# A nanobody against antibiotic biosynthesis monooxygenase, side chain by side chain

The starting design is a nanobody of 121 residues that lays its three CDR loops across helices and a neighboring strand of its target, an antibiotic biosynthesis monooxygenase from Enterobacterales. Every structure and outcome here comes from computation, and none reflects a measured affinity.

Target sequence: MSEIKVVALIKAMPEHRAAVDKAVRAMVAPSRSEPGCIQYDLHEEQGHPGAFVFIERWTSEQALKEHMAMSYHDAFLAELEGKLVSLEVKKLTQL

Starting nanobody: QVQLQESGGGLVQPGGSLRLSCAASGRVYSIYAYSWFRQAPGKEREFVATASGILGRKFYADSVQGRFTVSRDNAKNTVYLQMNSLKPEDTAVYYCAIGLGYFDEILAAYWGQGTQVTVSS

Folding the sequences together gives this model.
Amino acid sequence: MSEIKVVALIKAMPEHRAAVDKAVRAMVAPSRSEPGCIQYDLHEEQGHPGAFVFIERWTSEQALKEHMAMSYHDAFLAELEGKLVSLEVKKLTQL
Amino acid sequence: QVQLQESGGGLVQPGGSLRLSCAASGRVYSIYAYSWFRQAPGKEREFVATASGILGRKFYADSVQGRFTVSRDNAKNTVYLQMNSLKPEDTAVYYCAIGLGYFDEILAAYWGQGTQVTVSS
Repeated sequence: MSEIKVVALIKAMPEHRAAVDKAVRAMVAPSRSEPGCIQYDLHEEQGHPGAFVFIERWTSEQALKEHMAMSYHDAFLAELEGKLVSLEVKKLTQL
Repeated sequence: QVQLQESGGGLVQPGGSLRLSCAASGRVYSIYAYSWFRQAPGKEREFVATASGILGRKFYADSVQGRFTVSRDNAKNTVYLQMNSLKPEDTAVYYCAIGLGYFDEILAAYWGQGTQVTVSS
């Protein structure tokens, strides 16, 4: 199975933690409802308020591209604009 | 959406230098990373360099480390790839991409059409 595994690391600016928290939580249900979504789990890094982590698995690269093309994904990026210290998205290969 | 236009490719002798540009138009979020990839004839597309959107971090493939420099002008939505000490092995079509990832295996949302770089031996 050619699963795509992704980790997204999102660190909110302190003054924007509440807005970013709301935005990242809102992504979970719609993402999990996508046919190509195997796993879409939101975490907050222990000891670091506002440091969010998504752990994701997708059935294919096409499925991930479809996720990124969703209107709610674009709305999510628009909501995050100007509110982050950092954002990193990494595709992973299991060793 | 977003459109990417690469420029600056051409023919150069080994040891020479070339500067590529990639101008983005449309809705470009500051959180996007800009990346350069390349594809030589008969080979898979490979990562070259990336410039992170927020942190300004820069990452390079081992094969170009120390020779290539990526830079970004956020006011112009443009990324540059300065290529020094060019080798015949650097011959490829160079593509600009933007998306949420960086390094190799970037999750590119948009791709340019590519610009040819030829290093003649």

Numbering runs sequentially along each chain, without an antibody scheme. In the binder's CDR1, Arg27 and Tyr29 make polar contacts with target Asp74, Ser30 hydrogen bonds to target Glu81, and Ile31 and Tyr32 lean on target Leu77. CDR2 meets target Leu84, Ser86 and Glu88, while CDR3 reaches target Leu64, Met68, Leu77, Val89 and Lys91.

Each round makes one or two replacements in the reference, the best design so far, and is judged against it.

## CDR1 and the helix around target Leu77

What happens when binder Ile31, which rests against target Leu77 and Leu87, becomes Phe? The replacement is computed to be favorable, and Phe31 enters the reference. The ring keeps both contacts and also reaches target Leu80 and Leu84. Its flat, nonpolar shape may suit this cluster of leucines better than isoleucine's does.

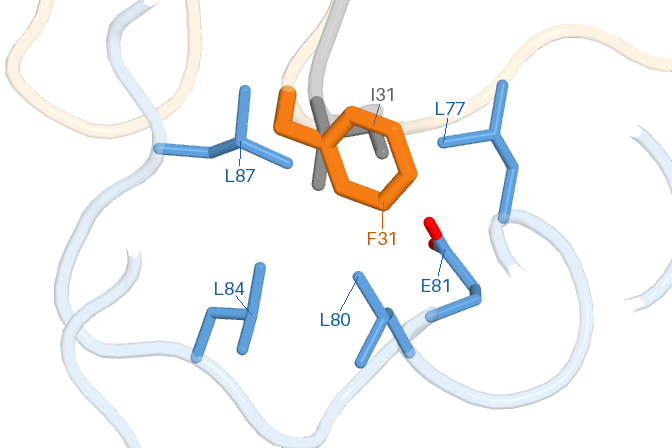
Binder Ile31 to Phe, with the old side chain in gray, the new one in orange, and target Leu77, Leu80, Leu84 and Leu87 in blue. The close-ups each come from a single predicted structure, whose polar contacts are dashed; the discussion ignores those that don't recur across predictions.

How does the binder take Tyr29 to His together with Glu105 to Lys? Tyr29 hydrogen bonds to the backbone of target Asp74 and lies against Leu77, Ala78 and Glu81, while Glu105, in CDR3, has no stable partner in this reference. The pair is computed to be strongly unfavorable and is dropped. His29 bonds to target Asp74 but misses Glu81, and Lys105 only grazes target Lys91. Binder Phe31, Ile54 and Leu55 lose contacts too. A smaller ring or repulsion between lysines could be responsible, but the effects cannot be separated.

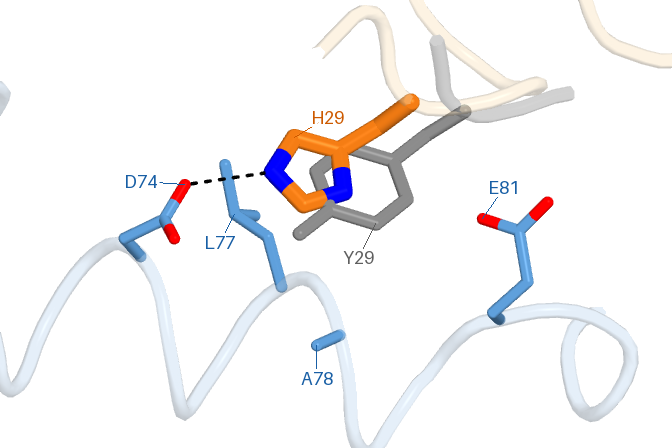
Binder Tyr29 to His, beside target Asp74, Leu77, Ala78 and Glu81.

## Between the strand and the leucine cluster

Binder Tyr102, in CDR3, lies against Lys90 on the target strand, so what does Tyr102 to Glu do? It is computed to be neutral, and the reference stands. Glu102 finds no lasting contact despite the nearby positive charge, which suggests that the tyrosine's contact adds little at this stage.

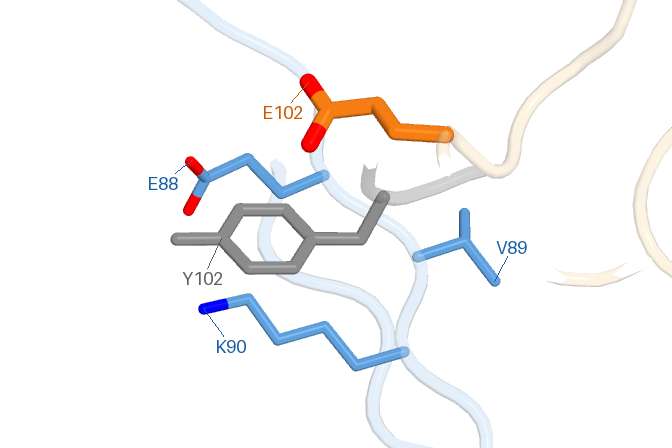
Binder Tyr102 to Glu, near target Glu88, Val89 and Lys90.

What about binder Phe31 to Trp, at the spot where the phenyl ring meets target Leu77, Leu80, Leu84 and Leu87? This is computed to be strongly unfavorable, so Phe31 stays. Tryptophan retains only target Leu77 and Leu87, and binder Tyr29 comes away from target Glu81. The double ring probably cannot settle into the same space.

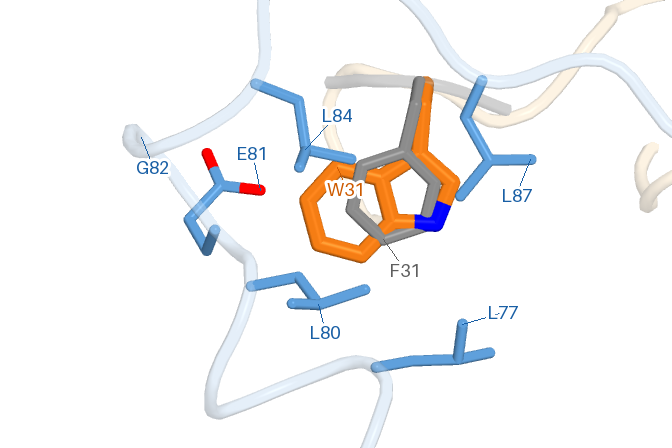
Binder Phe31 to Trp, among target Leu77, Leu80, Leu84 and Leu87.

Binder Ser30 hydrogen bonds to target Glu81 through both its side chain and its backbone. How does Ser30 to Gly fare? The computed effect is neutral, and serine remains. Gly30 keeps the backbone bond, while binder Leu107 loses touch with target Leu64. The hydroxyl seems dispensable, perhaps because water can satisfy a glutamate just as well.

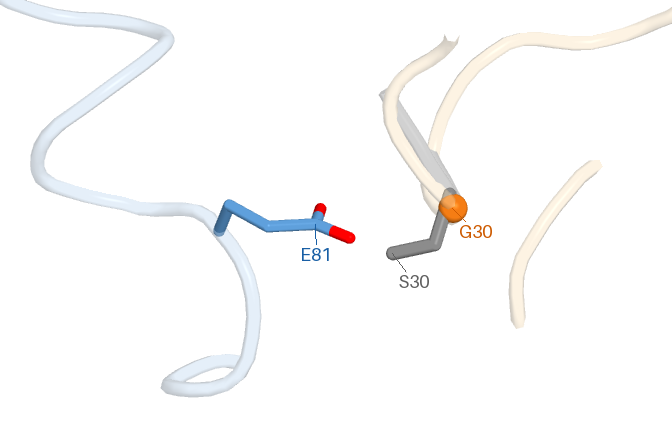
Binder Ser30 to Gly, next to target Glu81.

In CDR2, binder Leu55 sits against target Ser86. What follows from Leu55 to Met? The replacement is computed to make no real difference and is not kept. Methionine meets the same serine, a small polar residue that likely offers little to either hydrophobic side chain.

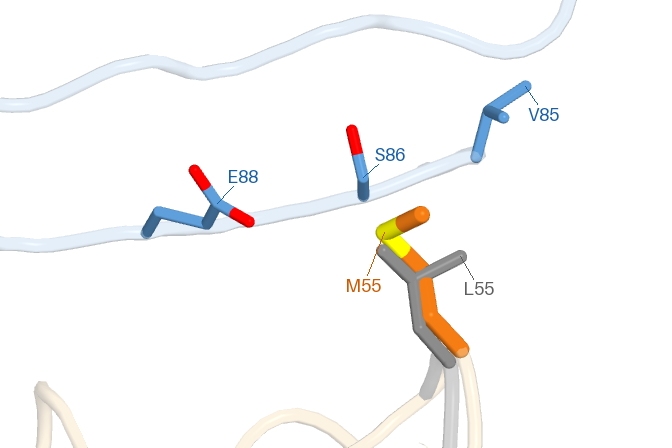
Binder Leu55 to Met, alongside target Val85, Ser86 and Glu88.

Back where binder Phe31 spans the target's leucine cluster, what does Phe31 to Val bring? It is computed to be neutral, leaving Phe31 in place. Valine touches only target Leu87, and binder Tyr29 shifts its packing from target Glu81 to Asp74. The contacts do not explain how so small a residue keeps pace.

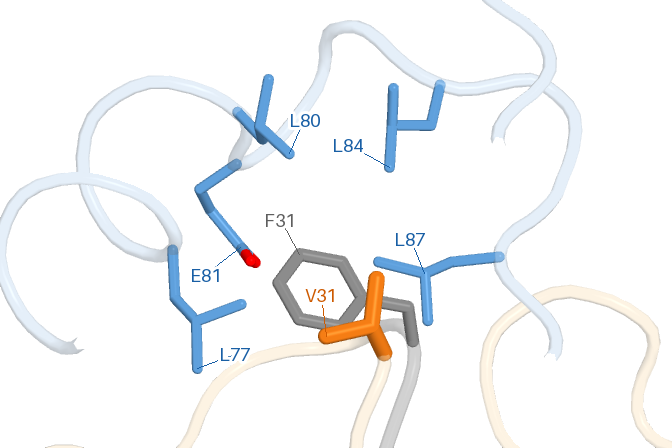
Binder Phe31 to Val, with target Leu77, Leu80, Leu84 and Leu87.

Binder Gly101, in CDR3, just brushes target Val89. What is the effect of adding a methyl group with Gly101 to Ala? The round is computed to be neutral, and glycine stays. Alanine's contact with the valine is equally faint, so the methyl appears to find nothing useful to cover.

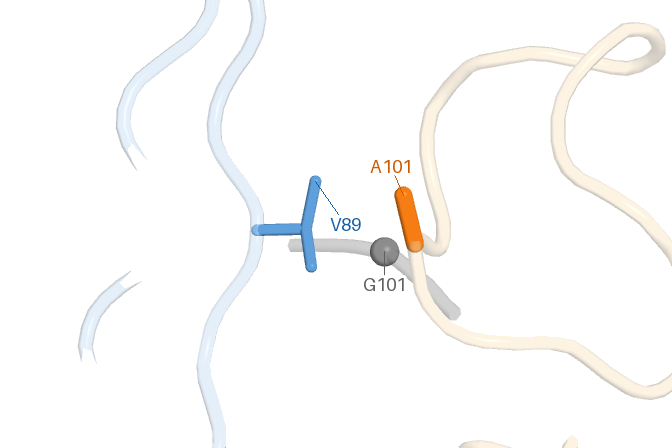
Binder Gly101 to Ala, near target Val89.

What if binder Leu55, still against target Ser86, turns small and polar with Leu55 to Ser? The design is computed to be level with the reference, which is unchanged. Ser55 makes no persistent contact, suggesting that this position carries little of the interface.

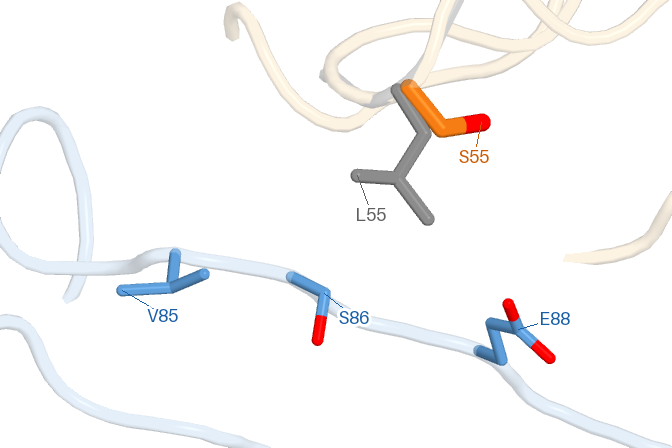
Binder Leu55 to Ser, beside target Val85, Ser86 and Glu88.

Binder Glu105 has no settled partner on the target. How does Glu105 to Tyr turn out? It is computed to be neutral and is not carried forward. Tyr105 hydrogen bonds to the backbone of target Val89, Lys90 and Lys91 and lies along both lysines. These contacts bring no predicted gain, possibly because the cost of stripping water from polar groups offsets them.

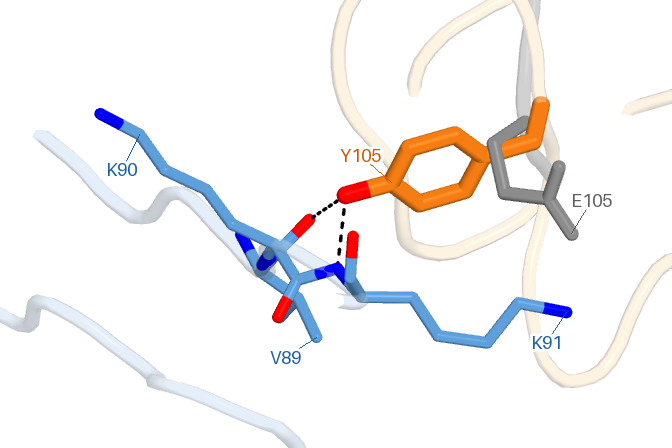
Binder Glu105 to Tyr, along target Val89, Lys90 and Lys91.

And binder Phe31 to Leu, which trades the ring in the target's leucine cluster for another leucine? This one is computed to be unfavorable, and the reference keeps Phe31. Leu31 touches target Leu80 and Leu87 but misses Leu77 and Leu84, while binder Tyr29 gains packing against target Asp74. With Ile, Leu and Trp behind Phe and Val level with it, exact shape seems to matter more than size.

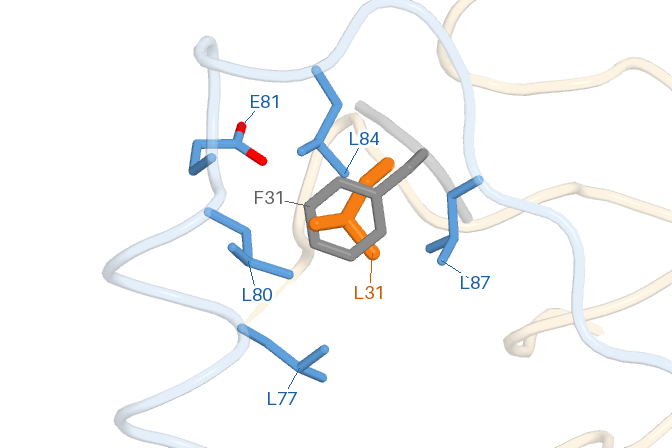
Binder Phe31 to Leu, among target Leu77, Leu80, Leu84 and Leu87.

## The strand and the helix around target Leu64

What comes of pairing Ile54 to Leu in the binder's CDR2 with Ile106 to Val in its CDR3? Ile54 covers target Leu84, Val85 and Ser86, whereas Ile106 has no consistent contact. Together they are computed to be favorable, and both join the reference. Leu54 keeps the same partners, Val106 settles against target Glu61, Leu64 and Lys65, and binder Leu55 picks up target Glu88. The new foothold on the helix is a plausible cause, though neither replacement is tested alone.

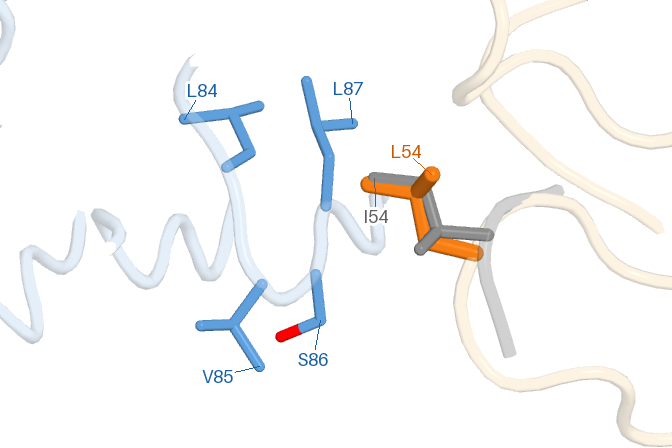
Binder Ile54 to Leu, against target Leu84, Val85, Ser86 and Leu87.

Binder Leu107, in CDR3, touches target Met68 and Val89. Where does Leu107 to Trp lead? The change is computed to be favorable, making this the new reference. Trp107 keeps those partners and adds target Val6, Leu64, Lys90 and Lys91, and binder Tyr29 regains a bond to the backbone of target Asp74. The broad indole likely helps by bridging helix and strand, covering nonpolar surface beyond leucine's reach.

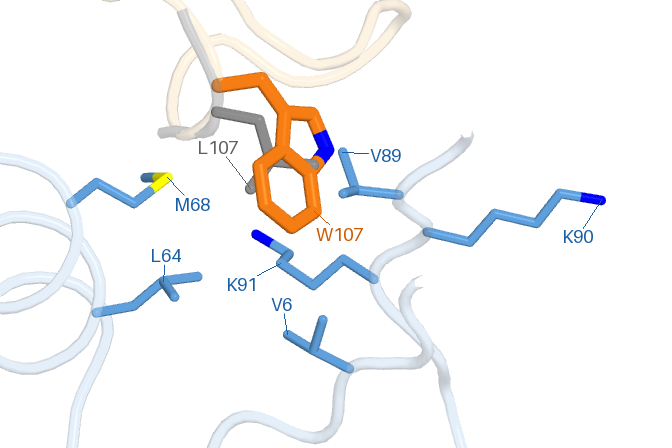
Binder Leu107 to Trp, with target Val6, Leu64, Met68, Val89, Lys90 and Lys91.

Binder Tyr102 now rests on target Glu88 and hydrogen bonds to it. What does Tyr102 to Lys do? It is computed to be strongly unfavorable and is discarded. Lys102 ends up against target Lys90, positive charge beside positive charge. Binder Asp104 loses its packing with target Lys91 and its closeness to Glu61, and binder Tyr32 leaves target Leu77. Repulsion and the lost bond probably both contribute. The neutral Glu102 result came in a reference without that bond to lose.

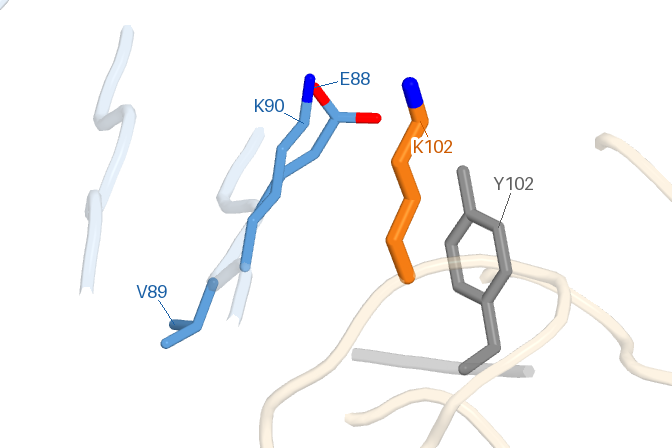
Binder Tyr102 to Lys near target Glu88, Val89 and Lys90, with the old binder overlaid on the new pose.

Binder Gly101 still only skims target Val89, so how does Gly101 to Ala behave in the present reference? This time it is computed to be unfavorable, and glycine is retained. Alanine's own contact remains marginal, but binder Leu100 loses target Val89 and binder Tyr102 lets go of target Glu88. The methyl may disturb a loop arrangement that the earlier reference lacked, a reminder that tolerance depends on the surrounding sequence.

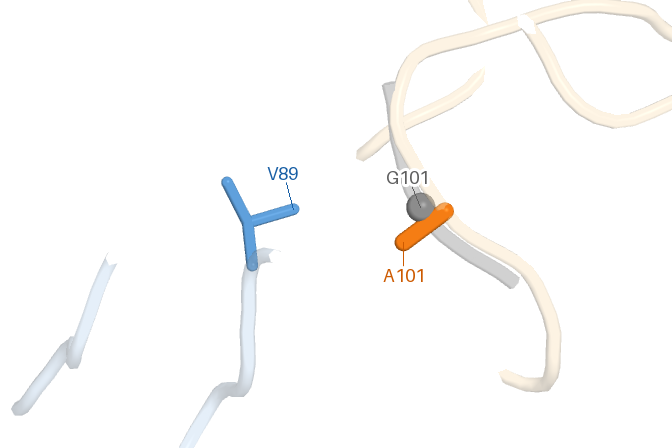
Binder Gly101 to Ala, beside target Val89.

## Around target Leu77 and Val89

Binder Leu100, in CDR3, contacts target Leu77, Leu87 and Val89. What happens with Leu100 to Thr? The outcome is computed to be neutral, so leucine stays. Thr100 holds both leucines but not the valine, binder Tyr29 loses its bonds to target Asp74, and binder Tyr32 parts from target Leu77. The lost contacts appear to count for little.

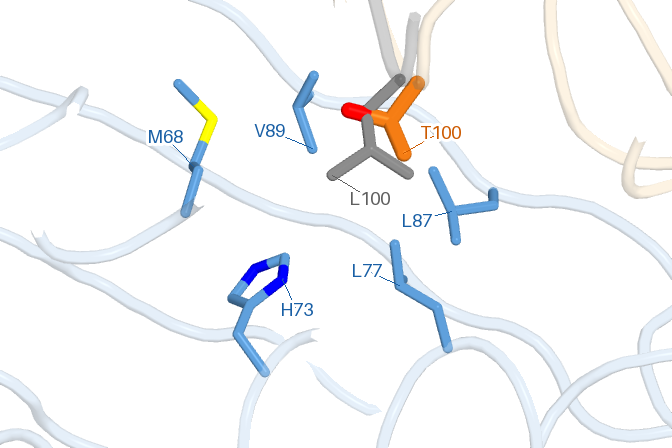
Binder Leu100 to Thr, with target Met68, His73, Leu77, Leu87 and Val89.

In CDR1, binder Tyr32 leans on target Leu77. What does removing its hydroxyl with Tyr32 to Phe change? The replacement is computed to be neutral and is left out. Phe32 meets the same leucine, so the ring alone presumably supplies the contact.

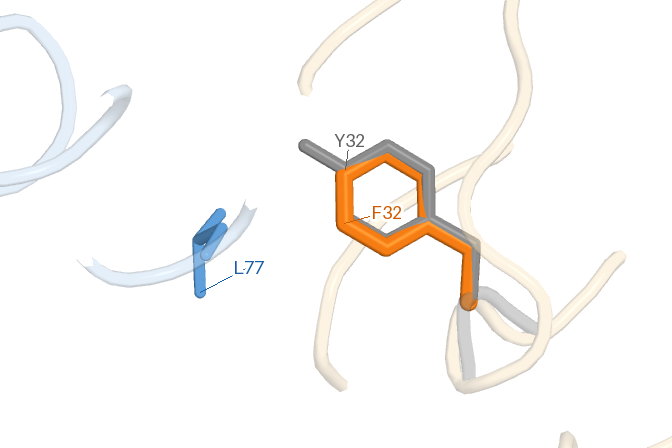
Binder Tyr32 to Phe, next to target Leu77.

How does Gly101 to Asp play out, putting a charge where the binder makes only glancing contact with target Val89? It is computed to be unfavorable, and the reference holds. Asp101 does rest against the valine, but binder Tyr102 loses target Glu88 and binder Trp107 loses target Lys90. Alanine breaks the same tyrosine contact in this reference, suggesting that the loop now relies on glycine's small size or flexibility.

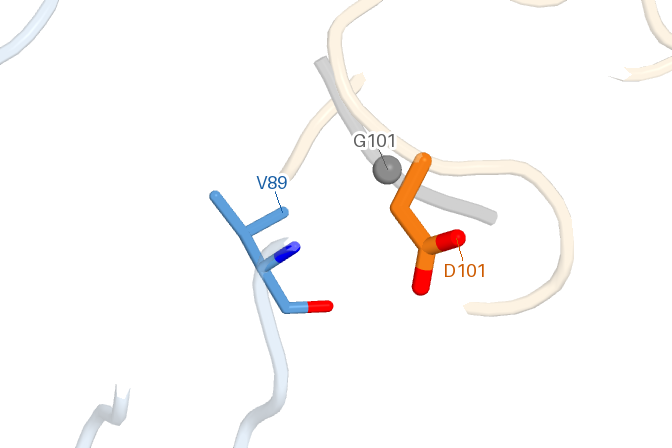
Binder Gly101 to Asp, near target Val89.

Binder Tyr29 hydrogen bonds to target Asp74 and lies across Leu77, Ala78 and Glu81. What is the result of Tyr29 to Phe? It is computed to be neutral, and tyrosine remains. Phe29 gives up the hydrogen bonds but keeps the packing, while binder Tyr32 slips off target Leu77. The ring seems to matter more than its hydroxyl.

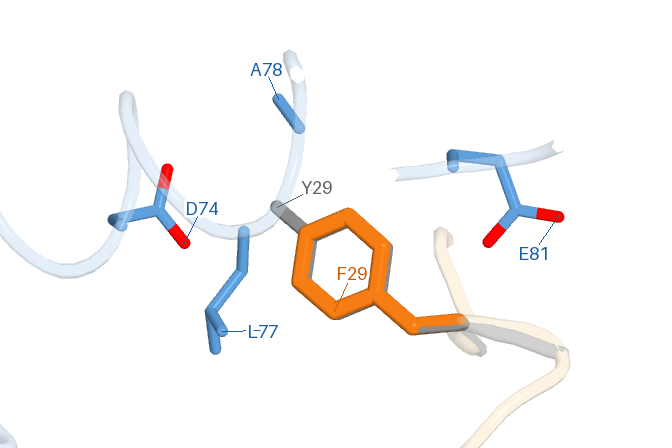
Binder Tyr29 to Phe, beside target Asp74, Leu77, Ala78 and Glu81.

## The whole interface

The best design carries Ile31 to Phe, Ile54 to Leu, Ile106 to Val and Leu107 to Trp. It is computed to be far more favorable than the start, and its interface is predicted with confidence.

Final nanobody: QVQLQESGGGLVQPGGSLRLSCAASGRVYSFYAYSWFRQAPGKEREFVATASGLLGRKFYADSVQGRFTVSRDNAKNTVYLQMNSLKPEDTAVYYCAIGLGYFDEVWAAYWGQGTQVTVSS

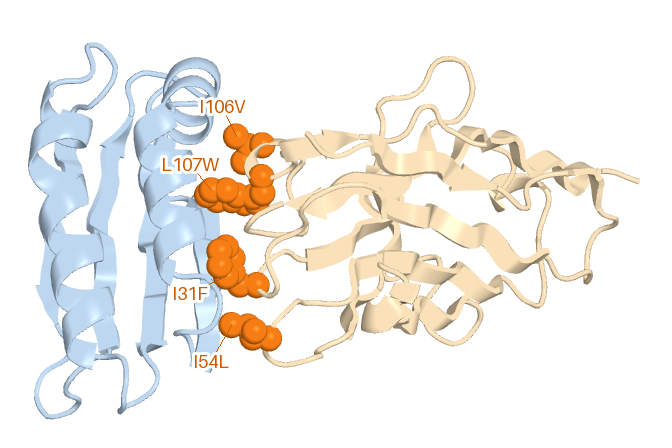
The final complex, with the target in pale blue, the binder in pale orange and side chains that differ from the start as orange spheres.

The predictions favor a binder that fits two hydrophobic patches on this target. In the leucine cluster they prefer Phe at binder position 31, with Val about level, and around target Leu64, Met68 and Val89 they prefer a broad Trp at binder position 107. The aliphatic binder residues Leu54 and Val106 are favored as a pair. Supporting these are a Tyr or Phe ring at binder position 29 and, in the final CDR3, Gly101 followed by a Tyr102 that can bond to target Glu88. Binder positions 30, 32, 55 and 100 tolerate the replacements tried, and extra hydrogen bonds from position 105 bring no predicted benefit.

In the binder, the predictions argue against Trp, Leu or Ile at position 31, Lys at 102 beside target Lys90, Ala or Asp at 101 in the final loop, and His29 combined with Lys105. Overall, they reward well-fitted nonpolar side chains more than added polar contacts.